# Shaping a minibinder for a Roadblock/LAMTOR2 domain protein

The surface this binder covers combines a helix rich in alanine and serine, neighbouring loops that carry acidic residues, and a helix near the end of the chain where greasy and charged side chains mix. It belongs to the target, a Roadblock/LAMTOR2 domain-containing protein from Zetaproteobacteria.

Target sequence, possibly one domain of the protein: MDKYKKACRDELEQLVAREANLNAALLCSVDGLPVAYAASVDIEADAIAAMCSSMLSLGDALAIQGGDDEECIQVVTQSRGHTVALIHAGTDMLLALMGSSELKLGMLLGHARKEVEIIIDLMSKSEQEKQQIEESKPATQKQPALLEELVKRVMQEAQNR

Starting binder, 83 residues long: SRRELFRELFPVFKEVRELFFELVERFTGVSPRQKARARRFVQSLLILELVQAVGRGERDREAVHARLMDIVREDGVAALRSA

Modelled complex:
């Protein structure tokens, strides 16, 4: 069921272990949700994914100011101690790499490009496997009736009725 | 600290984002592509408001919740209903 998430996490763990100056690697949905991650330090993965998704989306919006066919290749932030690189990992995902400022930017981006290729391949194998399982959809139950009631009220207001 | 305030307010953002994503999932008459654009757009507006609230030192969780809900009601509905 979650083989692709485990495979991606294992790959990200190996990347972080291979590079001492790489503190974290996250695979996130473009909707700002963490899918798999590895870190050598304690991180708030949910928060990082939400911020990274928004930054990359703004990068895309900025890129099209130069032409409708333009795409954001990467977003980079640098602080005193850290460099973060964000790149697209297919159409629905992004990869975020967080390294110490001692890691040269070219090295960080090189890691990101190579890792994206690996991750896309892993997700492609999982997509074939997921299609085979689609008809036995796993049941995840959400339990506040209050949330569902709030959604119904907002949807009723949004509909033409 | 700002980091601590961010941690305290993030659950409020997460709750409101979940509500909007549920709204998008149930909204009819809108293509999957339009739904995806609405999710990305509104998530970005919500996280920006959270970041700005932290920058102001806002500690009133109810006020942050209300502003995030206003974004869903105004911008979220508009994004799903755009002509």
């Amino acid at each position: 069921m979650d083989k692709y998430k485990k495979a991606c996490r294992d790959e990200l763990e190996q990347l972080v272990a291979r590079e001492a100056n790489l503190n974290a690697a996250l695979l996130c949905s473009v909707d700002g949700l963490p899918v798999a991650y590895a870190a050598s330090v304690d991180i708030e993965a949910d928060a990082i994914a939400a911020m990274c998704s928004s930054m990359l989306s703004l990068g895309d919006a900025l890129a099209i100011q130069g032409g409708d066919d333009e795409e954001c290749i990467q977003v980079v932030t640098q602080s005193r101690g850290h460099t973060v690189a964000l790149i697209h990992a297919g159409t629905d995902m992004l990869l975020a790499l967080m390294g110490s400022s001692e890691l040269k930017l070219g090295m960080l981006l090189g890691h990101a490009r190579k890792e994206v290729e690996i991750i896309i391949d892993l997700m492609s194998k999982s997509e074939q496997e997921k299609q085979q399982i689609e008809e036995s959809k796993p049941a995840t139950q959400k339990q506040p009736a209050l949330l569902e009631e709030l959604v119904k009220r907002v949807m009723q207001e949004a509909q033409n009725r | 600290s700002r980091r601590e305030l961010f941690r305290e307010l993030f659950p409020v953002f997460k709750e409101v984002r979940e509500l909007f994503f549920e709204l998008v999932e149930r909204f009819t008459g809108v293509s999957p592509r339009q739904k995806a654009r609405a999710r990305r757009f509104v998530q970005s507006l919500l996280i920006l408001e959270l970041v700005q609230a932290v920058g102001r030192g806002e500690r009133d969780r109810e006020a942050v919740h209300a502003r995030l809900m206003d974004i869903v009601r105004e911008d979220g509905v508009a994004a799903l209903r755009s002509a």

Every structure and every effect on binding here is computed, not measured. Each variant is built from the best design so far and compared with it. Edited residues are always the binder's, and target residues are labelled as such.

## 1. E18G + L19Y + Q43N + S44T

Problem: The starting binder has no reliably predicted placement, so its contacts are unknown. What follows from editing E18 and L19 in its first helix and Q43 and S44 in its second?

Solution: Computed binding goes up, and all four edits are kept. Binder N43 hydrogen-bonds to target S54 and the backbone of target A50, while binder T44 rests against that serine. The new G18 and Y19 make no lasting contact. Short polar side chains plausibly suit this serine-rich helix, though no edit is tested alone.

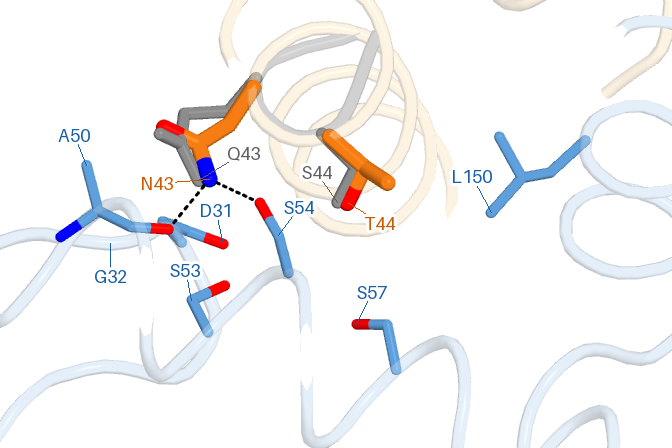
Q43N + S44T near target A50, S53 and S54, with old side chains gray, new ones orange and target residues blue. Each close-up shows one of several predicted models, with close polar atoms joined by dashes; some don't hold up in repeat predictions, and the text doesn't count them.

## 2. R56A

Problem: R56, in the second helix, has no regular partner on the target. Does trimming it to alanine matter?

Solution: The prediction stays about level, and the edit is dropped. Alanine makes no contact either, so the charge seems dispensable here.

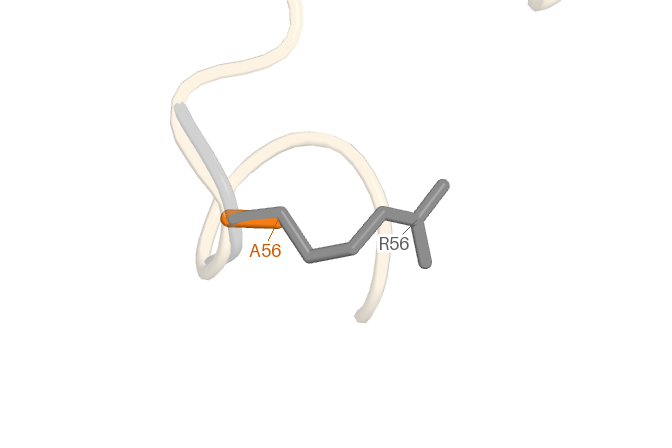
R56A, with no target residue close enough to draw.

## 3. S82E

Problem: S82 ends the third helix without engaging the target. What does a negative charge do there?

Solution: Computed binding hardly moves, so serine stays. The binder shifts on the target, but the glutamate finds no partner, which probably explains the indifference.

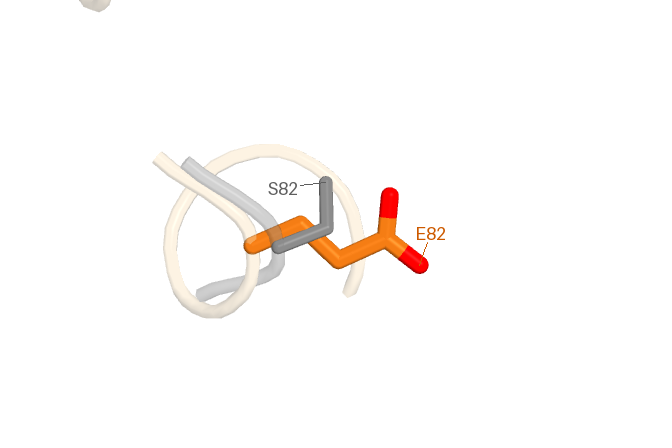
S82E, with no target residue near enough to show.

## 4. R37E

Problem: R37, in the second helix, also lacks a consistent contact. Does reversing its charge make a difference?

Solution: The variant roughly ties in the prediction and is set aside. The glutamate stays clear of the target. The binder repositions and its N43 gains a hydrogen bond to target S53, without evident net benefit.

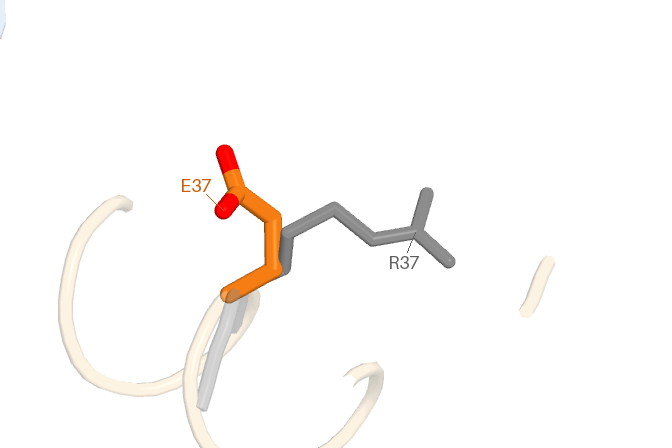
R37E, with no target residue within drawing distance.

## 5. K14E + F21H + F41Y + S82I

Problem: In the first helix, K14 forms a salt bridge with target D46, and F21 leans on target L33. F41 and S82 have no stable contacts. How does editing all four fare?

Solution: It comes out behind in the prediction and is discarded. The binder can no longer be placed reliably, so new contacts are unknown. Glutamate may repel target D46, and histidine may suit a leucine less well than phenylalanine does.

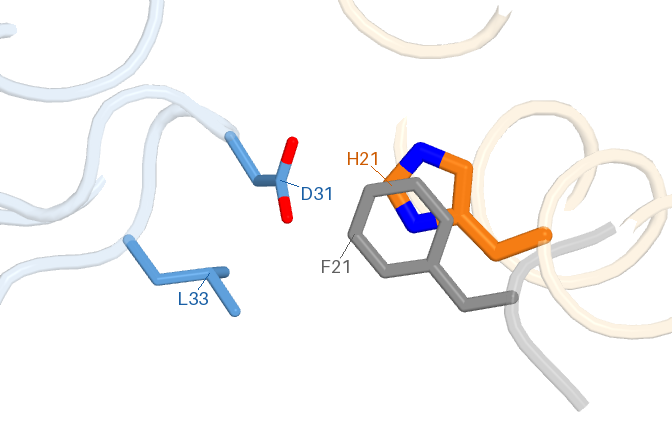
F21H beside target D31 and L33.

## 6. A36Q

Problem: A36, in the second helix, just grazes target D31 in a loop. What happens with a longer, polar glutamine?

Solution: Computed binding goes up sharply, and A36Q is carried forward. The glutamine lies against target V30 and hydrogen-bonds to target D92. As the binder shifts, its R40 gains a hydrogen bond to target S57 and a salt bridge with target D60, and its N43 bonds to target S53. The extra reach probably helps seat the whole helix.

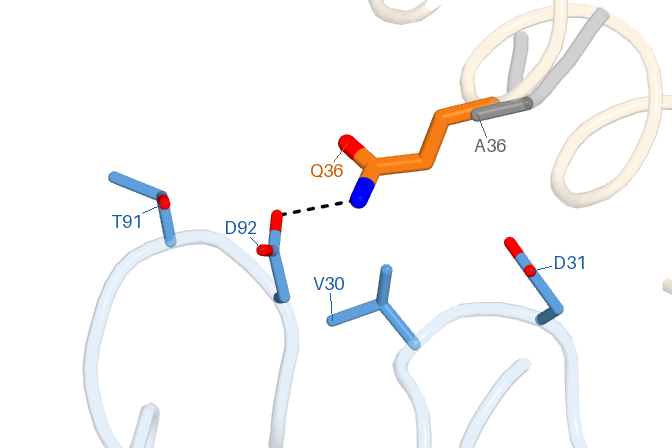
A36Q among target V30, D31, T91 and D92.

## 7. I47M

Problem: Further along that helix, I47 sits against target A50, M51 and S54. Does exchanging one greasy side chain for another change anything?

Solution: Methionine comes out ahead in the prediction and is kept. It touches the same residues, so the contacts alone do not explain the gain. Perhaps a flexible, unbranched chain fits them more comfortably.

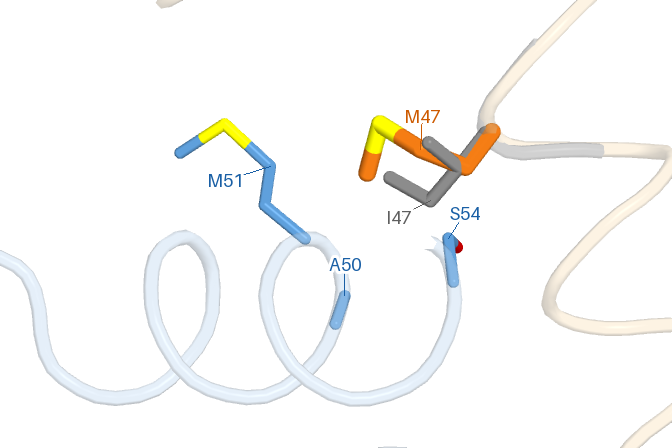
I47M against target A50, M51 and S54.

## 8. F27L + L68M

Problem: F27, in the loop after the first helix, brushes target V151, while L68 in the third helix has no lasting contact. What comes of these hydrophobic swaps?

Solution: Computed binding goes down steeply, and the variant is dropped. Binder L27 meets target L147 and L150, while M68 stays unengaged. The binder moves, bringing its Y19, T28 and H65 to target E157, P144 and R161, respectively. These added contacts leave the loss unexplained.

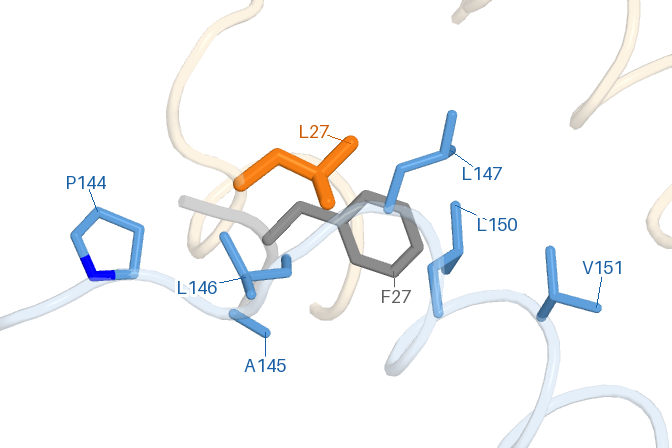
F27L near target P144, L147, L150 and V151.

## 9. R2E + E22A + H65F + L68M

Problem: R2 and E22 in the first helix, and H65 and L68 in the third, all lack regular target contacts. Can editing them affect the interface?

Solution: This variant comes out ahead in the prediction and becomes the best design so far. Of the new residues only F65 engages, covering target A158 and R161. The binder resettles: its E15 forms a salt bridge with target R161, its Y19 meets target E157, and its L23 meets target V151.

The aromatic ring may help anchor this target helix, though its share is not isolated. L68M is tolerated here, which casts suspicion on F27L in variant 8.

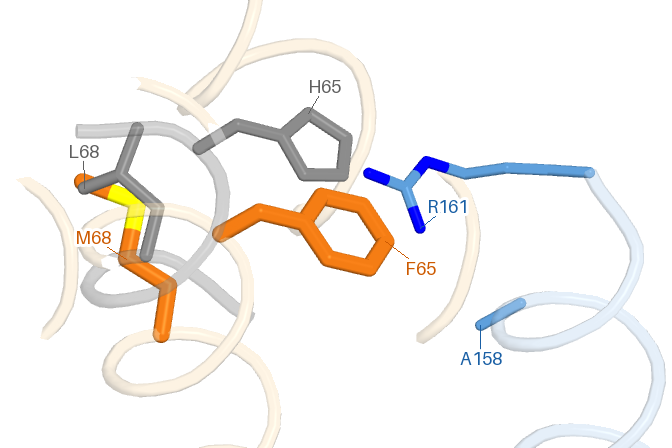
H65F + L68M, with target A158 and R161.

## 10. R17I

Problem: From the first helix, R17 hydrogen-bonds to the backbone of target G32. How does a branched, greasy residue do in its place?

Solution: It falls far behind in the prediction, so arginine stays. Isoleucine makes no lasting contact, probably because it has neither the length to reach that loop nor a side-chain hydrogen-bond donor.

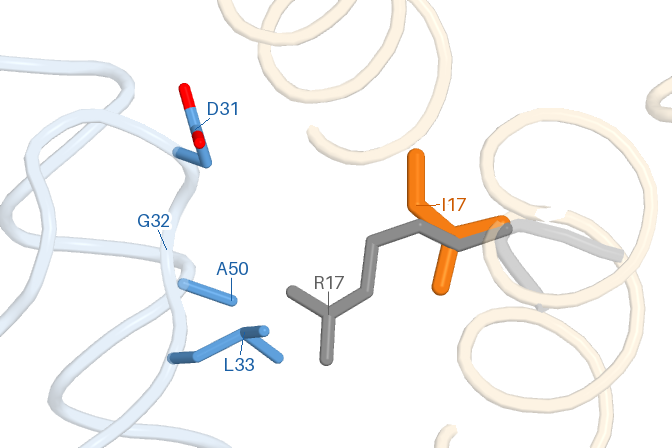
R17I near target D31, G32 and L33.

## 11. F10L + R26N + T44P + E62L

Problem: In the first helix, F10 covers target D46, A47 and A50, while R26 touches target L150 and pairs with target E157. T44 rests on target S54, and E62 in the third helix pairs with target R161. What does replacing them all do?

Solution: Computed binding drops a long way, and nothing is kept. Binder L10 retains only target A47, and N26 moves to target K142. Binder P44 and L62 keep their neighbours, but leucine cannot form a salt bridge. The shifted binder also loses the bridges from its R7 and E15 to target E44 and R161. Lost charge pairs, reduced packing and a proline within a helix could each contribute.

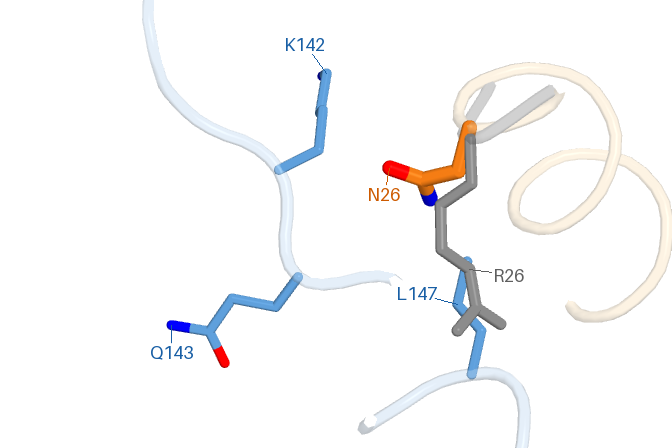
R26N near target K142, Q143 and L147.

## 12. R33K + E62D + M69E + R81M

Problem: Along the third helix, E62 pairs with target R161, M69 lies on target M155 and A158, and R81 touches target L147 while pairing with target E148. R33, in the second helix, has no partner. Where do these edits lead?

Solution: Computed binding goes down, and the best design so far stands. Binder K33 and D62 make no stable contact, E69 turns to target Q159, and M81 keeps only target L147. Binder R26 and F27 also leave target L150. Aspartate may be too short for its salt bridge, and glutamate too polar for the greasy patch.

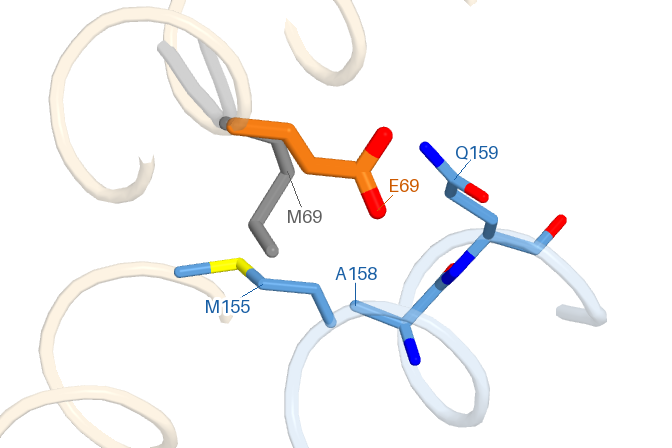
M69E beside target M155, A158 and Q159.

## 13. Q36M + E74R

Problem: Q36 touches target V30 and hydrogen-bonds to target D92, while E74 in the third helix is unengaged. How do methionine and arginine compare?

Solution: The pair comes out ahead in the prediction, and both edits are kept. Binder M36 gives up the hydrogen bond but lies along target V30, D31 and D92, while binder R74 finds no partner. Reach and packing may matter more than polarity at position 36, though the charge reversal could also contribute.

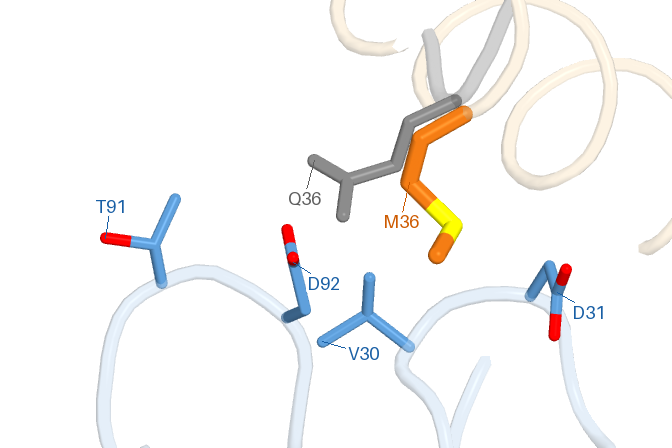
Q36M among target V30, D31, T91 and D92.

## 14. F10L + M36G + T44S + L80F

Problem: F10 covers target D46, A47 and A50, and M36 spans target V30, D31 and D92. T44 meets target S54, and L80 in the third helix meets target L147. What if the first three shrink and the last grows?

Solution: The prediction puts this variant far behind, and it is discarded. Binder L10 holds only target A47, and G36 merely skims target D31, while S44 and F80 in the binder keep their partners. Binder R40 loses its salt bridge with target D60. Removing the side chain at position 36 may unseat the second helix, but the other edits could share the blame.

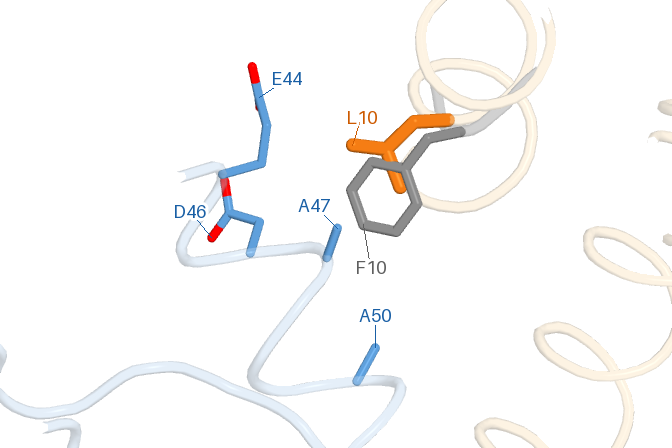
F10L near target E44, D46, A47 and A50.

## 15. R7Y + F10L + R17L + M47F

Problem: In the first helix, R7 grazes target E44, F10 covers target D46, A47 and A50, and R17 bonds to target G32. M47 meets target A50, M51 and S54. How does this more hydrophobic set perform?

Solution: Computed binding goes down heavily, so the edits are dropped. Binder Y7 rests on target E44, and F47 keeps methionine's partners. However, binder L10 again reaches only target A47, L17 loses the loop, and binder N43 loses its bond to target A50. Given variant 10, removing R17 is a likely contributor.

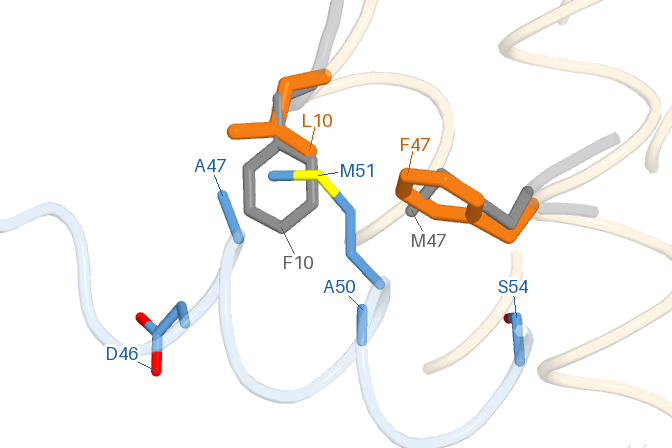
M47F + F10L, with target D46, A47, A50, M51 and S54.

## 16. F13Y + E15K + Y19H + A83S

Problem: In the first helix, F13 touches target A50, E15 pairs with target R161, and Y19 now lies across target V154, E157 and A158. The terminal A83 is unengaged. What do these edits bring?

Solution: The variant lands well behind in the prediction and is not kept. Binder Y13 retains its contact and S83 has none. Binder K15 sits against target R161, and H19 reaches only target A158. Binder N43 also loses its bonds to target A50 and S54. Like charges replacing a salt bridge, together with a smaller ring, plausibly explain the large loss.

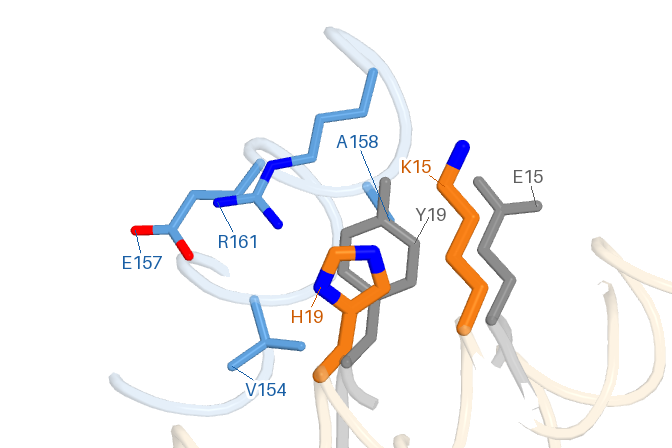
Y19H + E15K beside target V154, E157, A158 and R161.

## 17. F13M + R40N + R73Q + R81S

Problem: F13 touches target A50, while R40 lies against target V30 and S57 and pairs with target D60. In the third helix, R73 meets target M155 and R81 meets target L147. What happens when the ring and these arginines are replaced?

Solution: Computed binding falls greatly, and the best design so far is unchanged. Binder N40 hydrogen-bonds to target S53, S57 and the V30 backbone, but the salt bridge is gone. Binder Q73 keeps its partner, while M13 and S81 only brush theirs. The new hydrogen bonds apparently cannot offset the lost charge and packing.

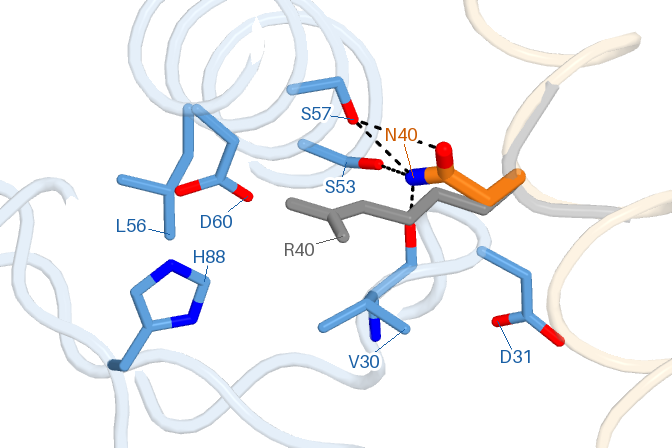
R40N among target V30, S53, S57 and D60.

## What the predictions favor

The best design overall is variant 13, far ahead of the start in computed binding and with a confidently predicted interface. It carries R2E + E18G + L19Y + E22A + A36M + Q43N + S44T + I47M + H65F + L68M + E74R.

Final sequence: SERELFRELFPVFKEVRGYFFALVERFTGVSPRQKMRARRFVNTLLMLELVQAVGRGERDREAVFARMMDIVRRDGVAALRSA

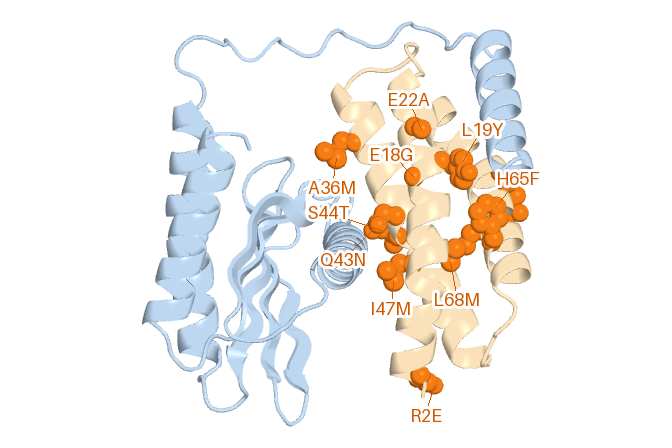
The final complex, with the target pale blue, the binder pale orange and side chains that differ from the start as orange spheres.

Single edits give the firmest lessons. The predictions favor a long side chain at binder position 36 reaching target V30 and D92, methionine over isoleucine at binder position 47, and arginine at binder position 17 for the backbone of target G32.

Grouped edits and the final model suggest the rest. Small polar residues, binder N43 and T44, suit the target's serines. Opposite charges pair binder K14 with target D46, binder R39 with target D31, binder R40 with target D60, and binder E15 and E62 with target R161. The rings of binder F10, F13 and F21 cover the surface around target A50 and L33. Binder Y19, L23, F27, F65, M69, V77 and L80 supply aromatic and greasy packing along the target's terminal helix.

The predictions argue against shrinking those rings, stripping position 36, or reversing or shortening paired charges. F10L appears only in variants that fall far behind, although never alone. Single edits at binder positions 37, 56 and 82, which lack target contacts, leave computed binding about where it is.